Substitutions in a minibinder against a TfoX N-terminal domain-containing protein

The binder covered a surface of strands and loops on a TfoX N-terminal domain-containing protein from Alphaproteobacteria, where methionines and aromatic side chains lay alongside several arginines. All structures and binding effects described here were computed, and none was measured.

Target sequence: MPTPEQSQLCARIRNTLKTPHPVREVRMFGAIAFMVDERMVVAAHKNGDLLVRVDPQQSAALLCRDDTRQAEMGTGRAMGPGWLVAEGPLSEEQTAFWLGVAMTYHAQSGSSA

Starting binder sequence: SFDFEFENEEEALEELRRVLRRQVKIIKKLAKYPGVRAAAESALEHFDEIENTPDPEALYFALGYLISDVKSLRKRIARQ

Modelled complex:
Amino acid sequence: MPTPEQSQLCARIRNTLKTPHPVREVRMFGAIAFMVDERMVVAAHKNGDLLVRVDPQQSAALLCRDDTRQAEMGTGRAMGPGWLVAEGPLSEEQTAFWLGVAMTYHAQSGSSA
Amino acid sequence: SFDFEFENEEEALEELRRVLRRQVKIIKKLAKYPGVRAAAESALEHFDEIENTPDPEALYFALGYLISDVKSLRKRIARQ
């Protein structure tokens, strides 16, 4: 059962994420993942943080933001440079920014044809 | 502790699914203990959907939290 923070973030993601590509929500352990073309673009963590899949080459620049940290697995291991966390609670503006980042990477990472 | 380096997507998915199935077997055994049964059953609820996820990094993400949940459940039983 989603937490209140998670539910609110999911609703905001749904309202912000506009794409003609198929979108599916997948409940995972500790998060709800948003799959576009069956690849995860963002996930809503149960604590209200937003997990974002980004271009690894842009990770260092994005980490300069004060709302951002390196993503870690539930085990505490880093997920690699292409996975960042935007610390919640997120404003509508922050949500739109991060979804834009994720969808730009999604478009360039070979979701063609 | 799982630290995967993926050379191709098909091999990564198959390996991650193997690890997932191992954790699920452990959780099914834990579900027999009344003190953790509800938590163990909740962890199993979405197994089929997660196992069939075609994105290996999404699956890797899910496994990290599953392994953490398994460790937590085992600690709860061991304290009994």

The 80-residue binder met this surface mainly through helix 2, helix 3 and the loop between them. Each mutant was compared with the parent sequence, meaning the best design up to that point, and its substitutions were carried forward only where stated.

A43R+I50Q+E57F+L66Y was predicted to be harmful. In the parent, binder I50 and L66 rested against target F29, and binder E57 in helix 3 formed a salt bridge with target R53. The mutant could not be placed reliably on the target. More polar groups around F29 and the loss of the acid were plausible causes, but could not be separated.

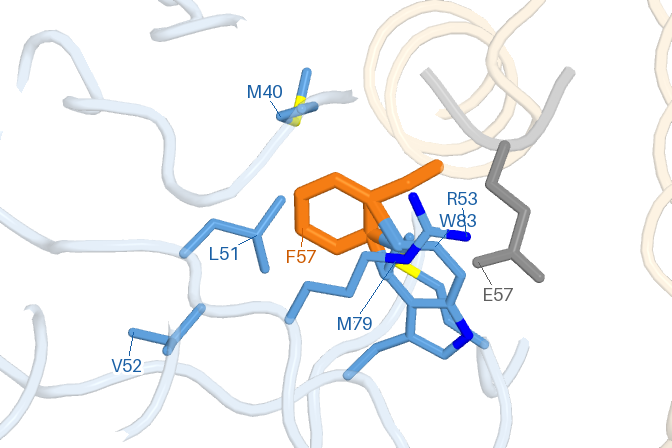
Binder E57F near target R53, M79 and W83, with the old side chain in gray, the new one in orange and target residues in blue. The close-ups each come from a single predicted structure, whose polar contacts are dashed; the text goes by what most predictions agree on, which may be fewer bonds.

R18K+I50V+D55E+A62G left the modelled interface about as good as before. Binder V50 still lay against target M28 and F29, and E55 in the binder loop preserved the salt bridges to target R39 and R53. Binder G62 only grazed target M28, while position 18 in helix 1 had no lasting contact in either form.

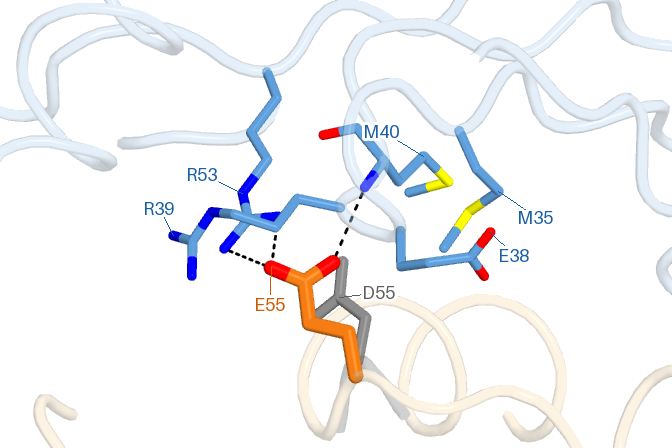
Binder D55E beside target R39, M40 and R53.

H46D+I50V, both in helix 2, produced a large predicted gain. Binder H46 had simply leaned on target R27, whereas D46 formed a salt bridge with it, touched target F29 and hydrogen-bonded to the F29 backbone. A short carboxylate suits a site offering both a positive charge and a backbone amide. Binder V50 kept the partners of the isoleucine, so the aspartate was the likelier contributor, although it was not tested alone. This mutant became the parent sequence.

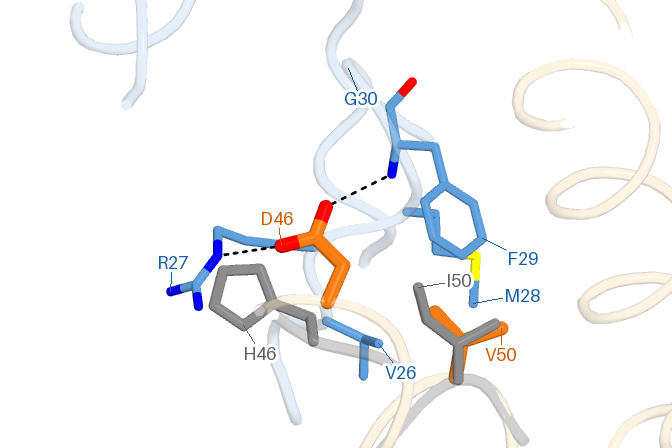
Binder I50V and H46D beside target R27, M28 and F29.

With E49L, the modelled interface deteriorated. This helix 2 side chain moved its contact from target V26 to R27. Leucine offers no charge to complement the arginines on that strand, which may explain the result.

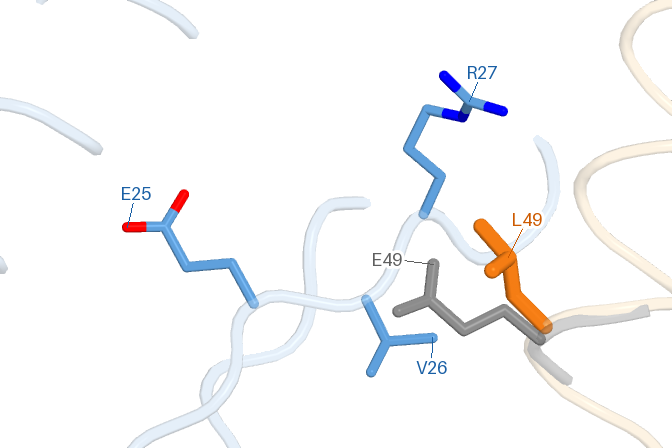
Binder E49L near target E25, V26 and R27.

Y65L was predicted to be helpful and was carried forward. The helix 3 tyrosine had pressed against target F29 and H45, while the smaller leucine only brushed these residues and target M28 and A31. The lighter contacts did not account for the improvement.

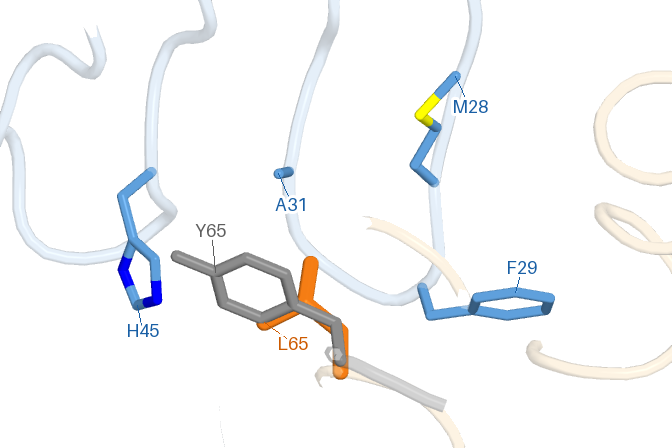
Binder Y65L among target M28, F29, A31 and H45.

A43G+D55E+E57P+L66E caused a large predicted loss. No dependable binding arrangement emerged. In the parent, binder A43 and L66 contacted target F29, and binder D55 and E57 paired with target R53. A charge beside the F29 ring and removal of the acid at binder position 57 could both have been costly, and glycine and proline might also have disturbed the helices.

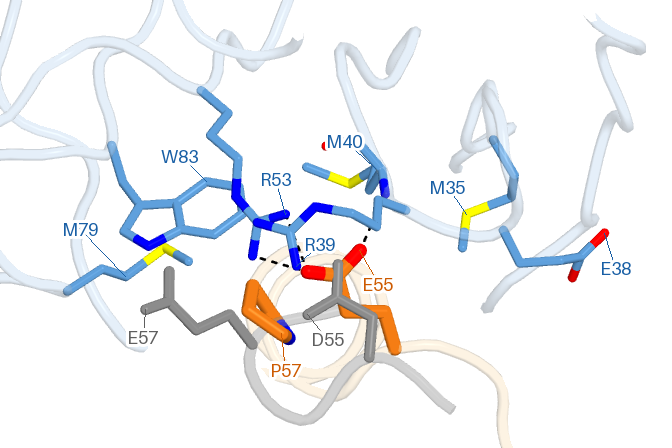
Binder D55E and E57P near target R39, M40, R53 and W83.

The modelled interface deteriorated with F61V+S68M+K71E, all in helix 3. Binder F61 had filled a hydrophobic patch formed by target M28, A31, M40, A43, L51 and M79. Valine reached target W83 but gave up target M28, A31 and A43, and binder E57 lost its salt bridge to target R53. Binder M68 and E71 settled against the target loop at G74, apparently without making up for a less completely filled patch.

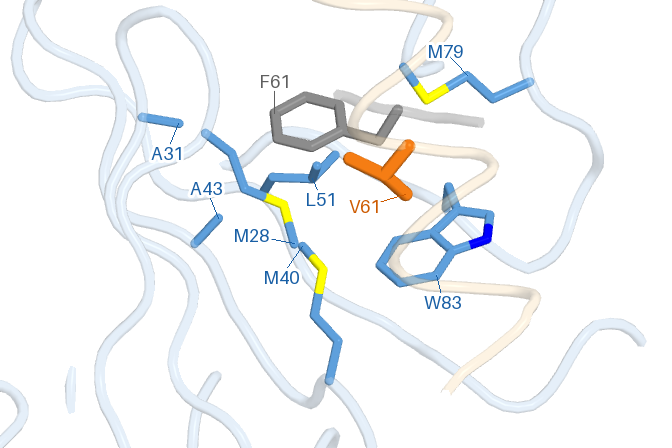
Binder F61V among target M28, A31, M40, L51, M79 and W83.

F47T+D69Y was predicted to be harmless, though no better. Binder T47 in helix 2 touched target F29 more closely than the phenylalanine had, but binder L20 and A43 lost contact with that ring, perhaps an even exchange. Binder Y69 in helix 3 found no steady partner.

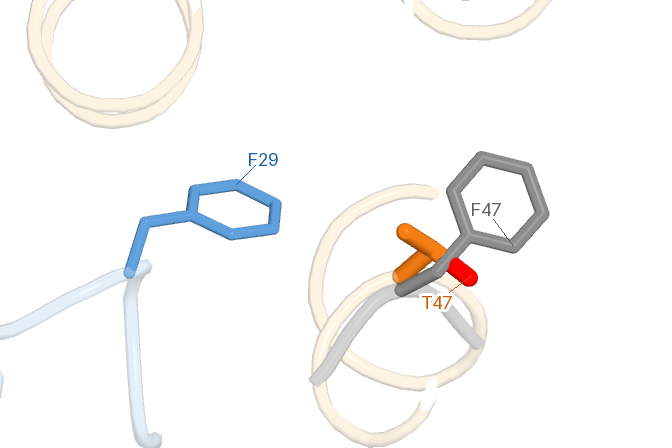
Binder F47T beside target F29.

F61V+L65Y+D69Y+K71E gave a predicted gain and became the parent sequence. Binder V61 again contacted target M40, L51, M79 and W83, while the restored Y65 covered target F29, A31, H45 and L51. Binder Y69 and F47 now rested on target F29, although L20 and V50 left it. Binder Y60 hydrogen-bonded to the backbone of target M79, and binder E71 made no stable contact.

F61V and K71E had also appeared in a mutant with a predicted loss, in which binder position 65 was leucine. This suggested that positions 61 and 65 shared space, with the tyrosine covering surface that the valine left open. The mutants also differed at positions 68 and 69, so the pairing remained an inference.

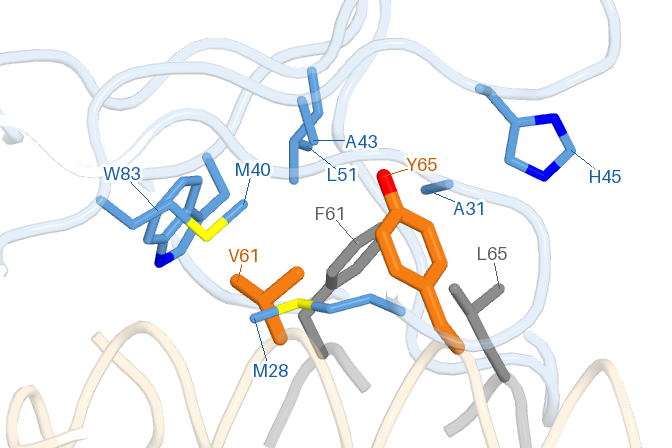
Binder F61V and L65Y among target A31, M40, H45, L51 and W83.

E11D made no appreciable difference to the modelled interface. The substitution shortened a helix 1 side chain while keeping its charge, and neither form engaged the target consistently.

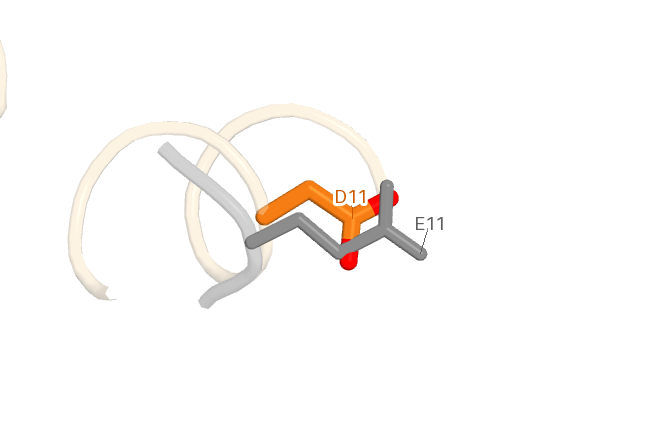
Binder E11D, with no target residue close enough to be drawn.

P54G+D55E+A62G was predicted to be strongly harmful. Binder G54 lost the proline's contact with target E38, and binder G62 kept only a faint contact with target M28 and F29. Binder E55 retained the aspartate's interactions. Since D55E and A62G had been tolerated together earlier, added loop flexibility from P54G was a reasonable suspect, although the parent had also changed.

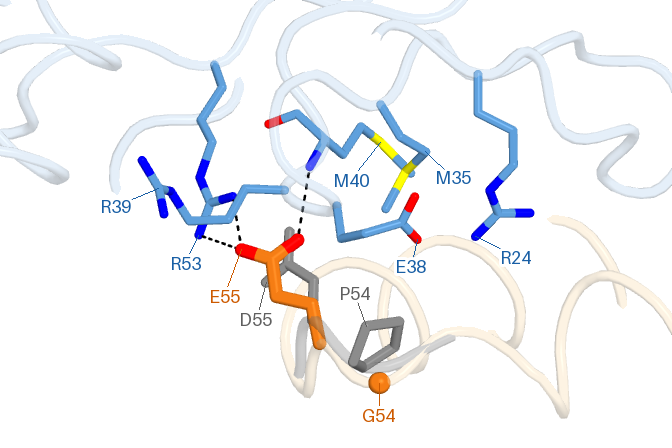
Binder D55E and P54G near target E38, R39, M40 and R53.

With A43N+D46S+D55T+S68G, the modelled interface deteriorated sharply. Binder S46 still touched target F29 but lost the hydrogen bond to its backbone and the salt bridge to target R27. Binder T55 likewise lost the bonds to the target M40 backbone and R53. Contacts at binder positions 43 and 68 hardly changed, pointing to removal of the aspartates as the probable cause.

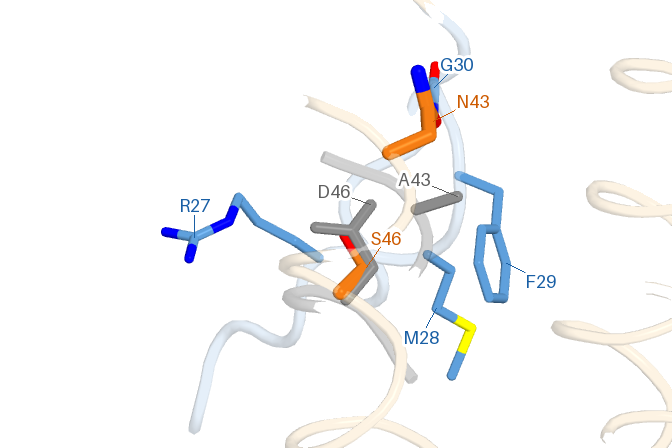
Binder D46S and A43N beside target R27, M28 and F29.

E9Q+D46E+V50S+E57Y led to a large predicted loss. Binder E46 kept the negative charge but formed neither the salt bridge to target R27 nor the bond to the F29 backbone, suggesting that side-chain length mattered too. Binder S50 scarcely reached target M28, and binder Y57 lay against target W83 without hydrogen-bonding to it. Binder position 9 had no steady contact before or after.

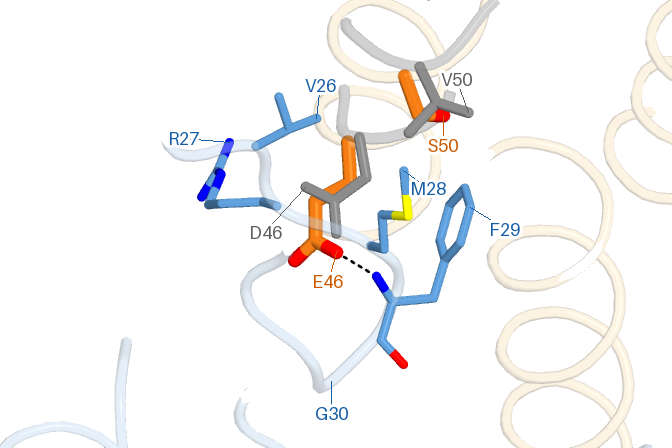
Binder D46E and V50S beside target R27, M28 and F29.

S42E was predicted to be neutral. The helix 2 serine had no regular partner, and the longer glutamate only skimmed target M1, consistent with a peripheral position.

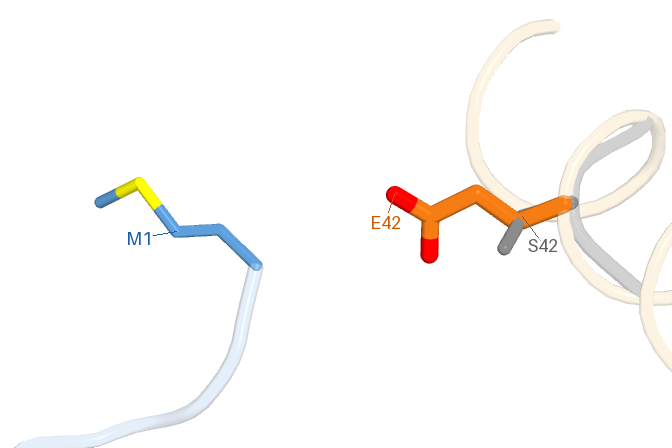
Binder S42E near target M1.

The modelled interface improved with T53I+S68M+K75R, and these substitutions were kept. In the binder loop, I53 nestled against target M35, which threonine had hardly reached, plausibly a better nonpolar match. Binder M68 lay against target G74, and binder E49 regained a salt bridge with target R24. Binder R75 had no persistent contact. The individual contributions were not isolated.

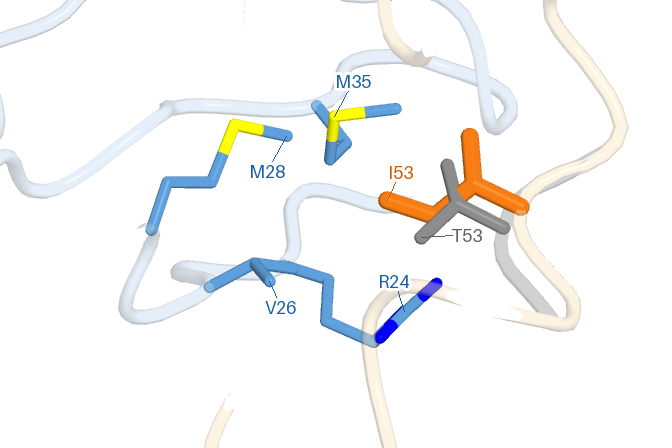
Binder T53I among target R24, V26, M28 and M35.

I53L+E57M+A58G+L66M resulted in a predicted loss. Binder L53 contacted target V26 instead of M35, and binder M57 lost the hydrogen bond to target W83. Binder G58 largely withdrew from target M40, while binder M66 stayed on target F29. The salt bridge from binder E49 to target R24 also disappeared, so several small costs may have accumulated.

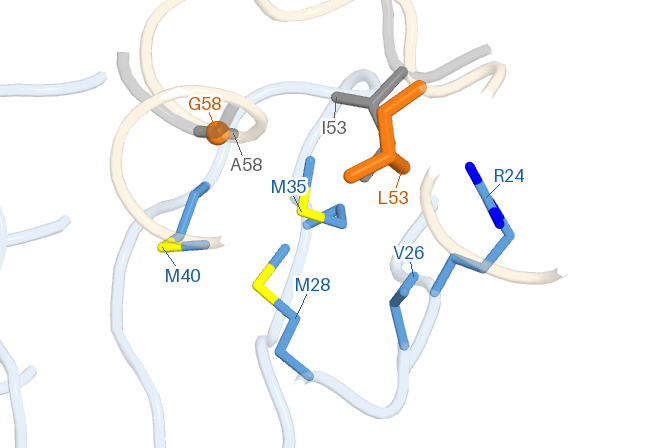
Binder I53L and A58G near target V26, M35 and M40.

The best design overall carried H46D+I50V+T53I+F61V+S68M+D69Y+K71E+K75R, with position 65 back at its original tyrosine. Its interface was modelled with confidence and represented a large predicted gain over the start.

Final binder sequence: SFDFEFENEEEALEELRRVLRRQVKIIKKLAKYPGVRAAAESALEDFDEVENIPDPEALYVALGYLIMYVESLRRRIARQ

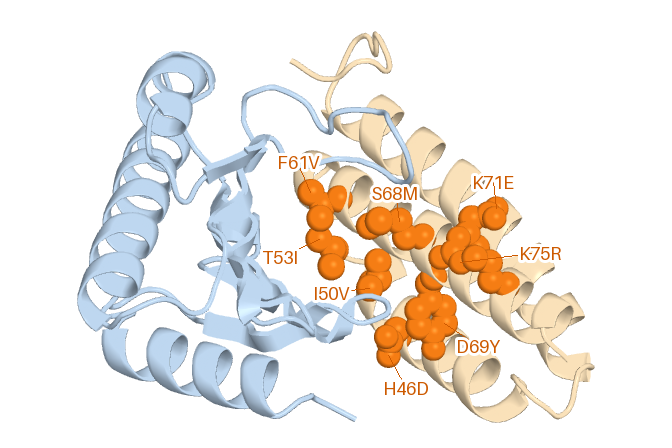
The whole final complex, with the target in pale blue, the binder in pale orange and side chains that differ from the start as orange spheres.

Taken together, the predictions favored acidic anchors around a hydrophobic center. Aspartate at binder position 46 engaged target R27 and the F29 backbone, and an acid at position 55 engaged target R53 and the M40 backbone. Glutamates at binder positions 49 and 57 suited target R24 and W83, respectively.

Between these anchors, the favored design surrounded target F29 with binder A43, F47, V50, L66 and Y69. It also set binder I53 on target M35, and paired binder V61 with Y65 across the patch around target L51. Predicted losses accompanied replacement of binder D46, E49 or E57, polar residues at positions 50 or 66, glycine at 54 or 58, and valine at 61 with leucine at 65. Most of these arose in combined mutants, making them patterns to avoid rather than established single-residue effects.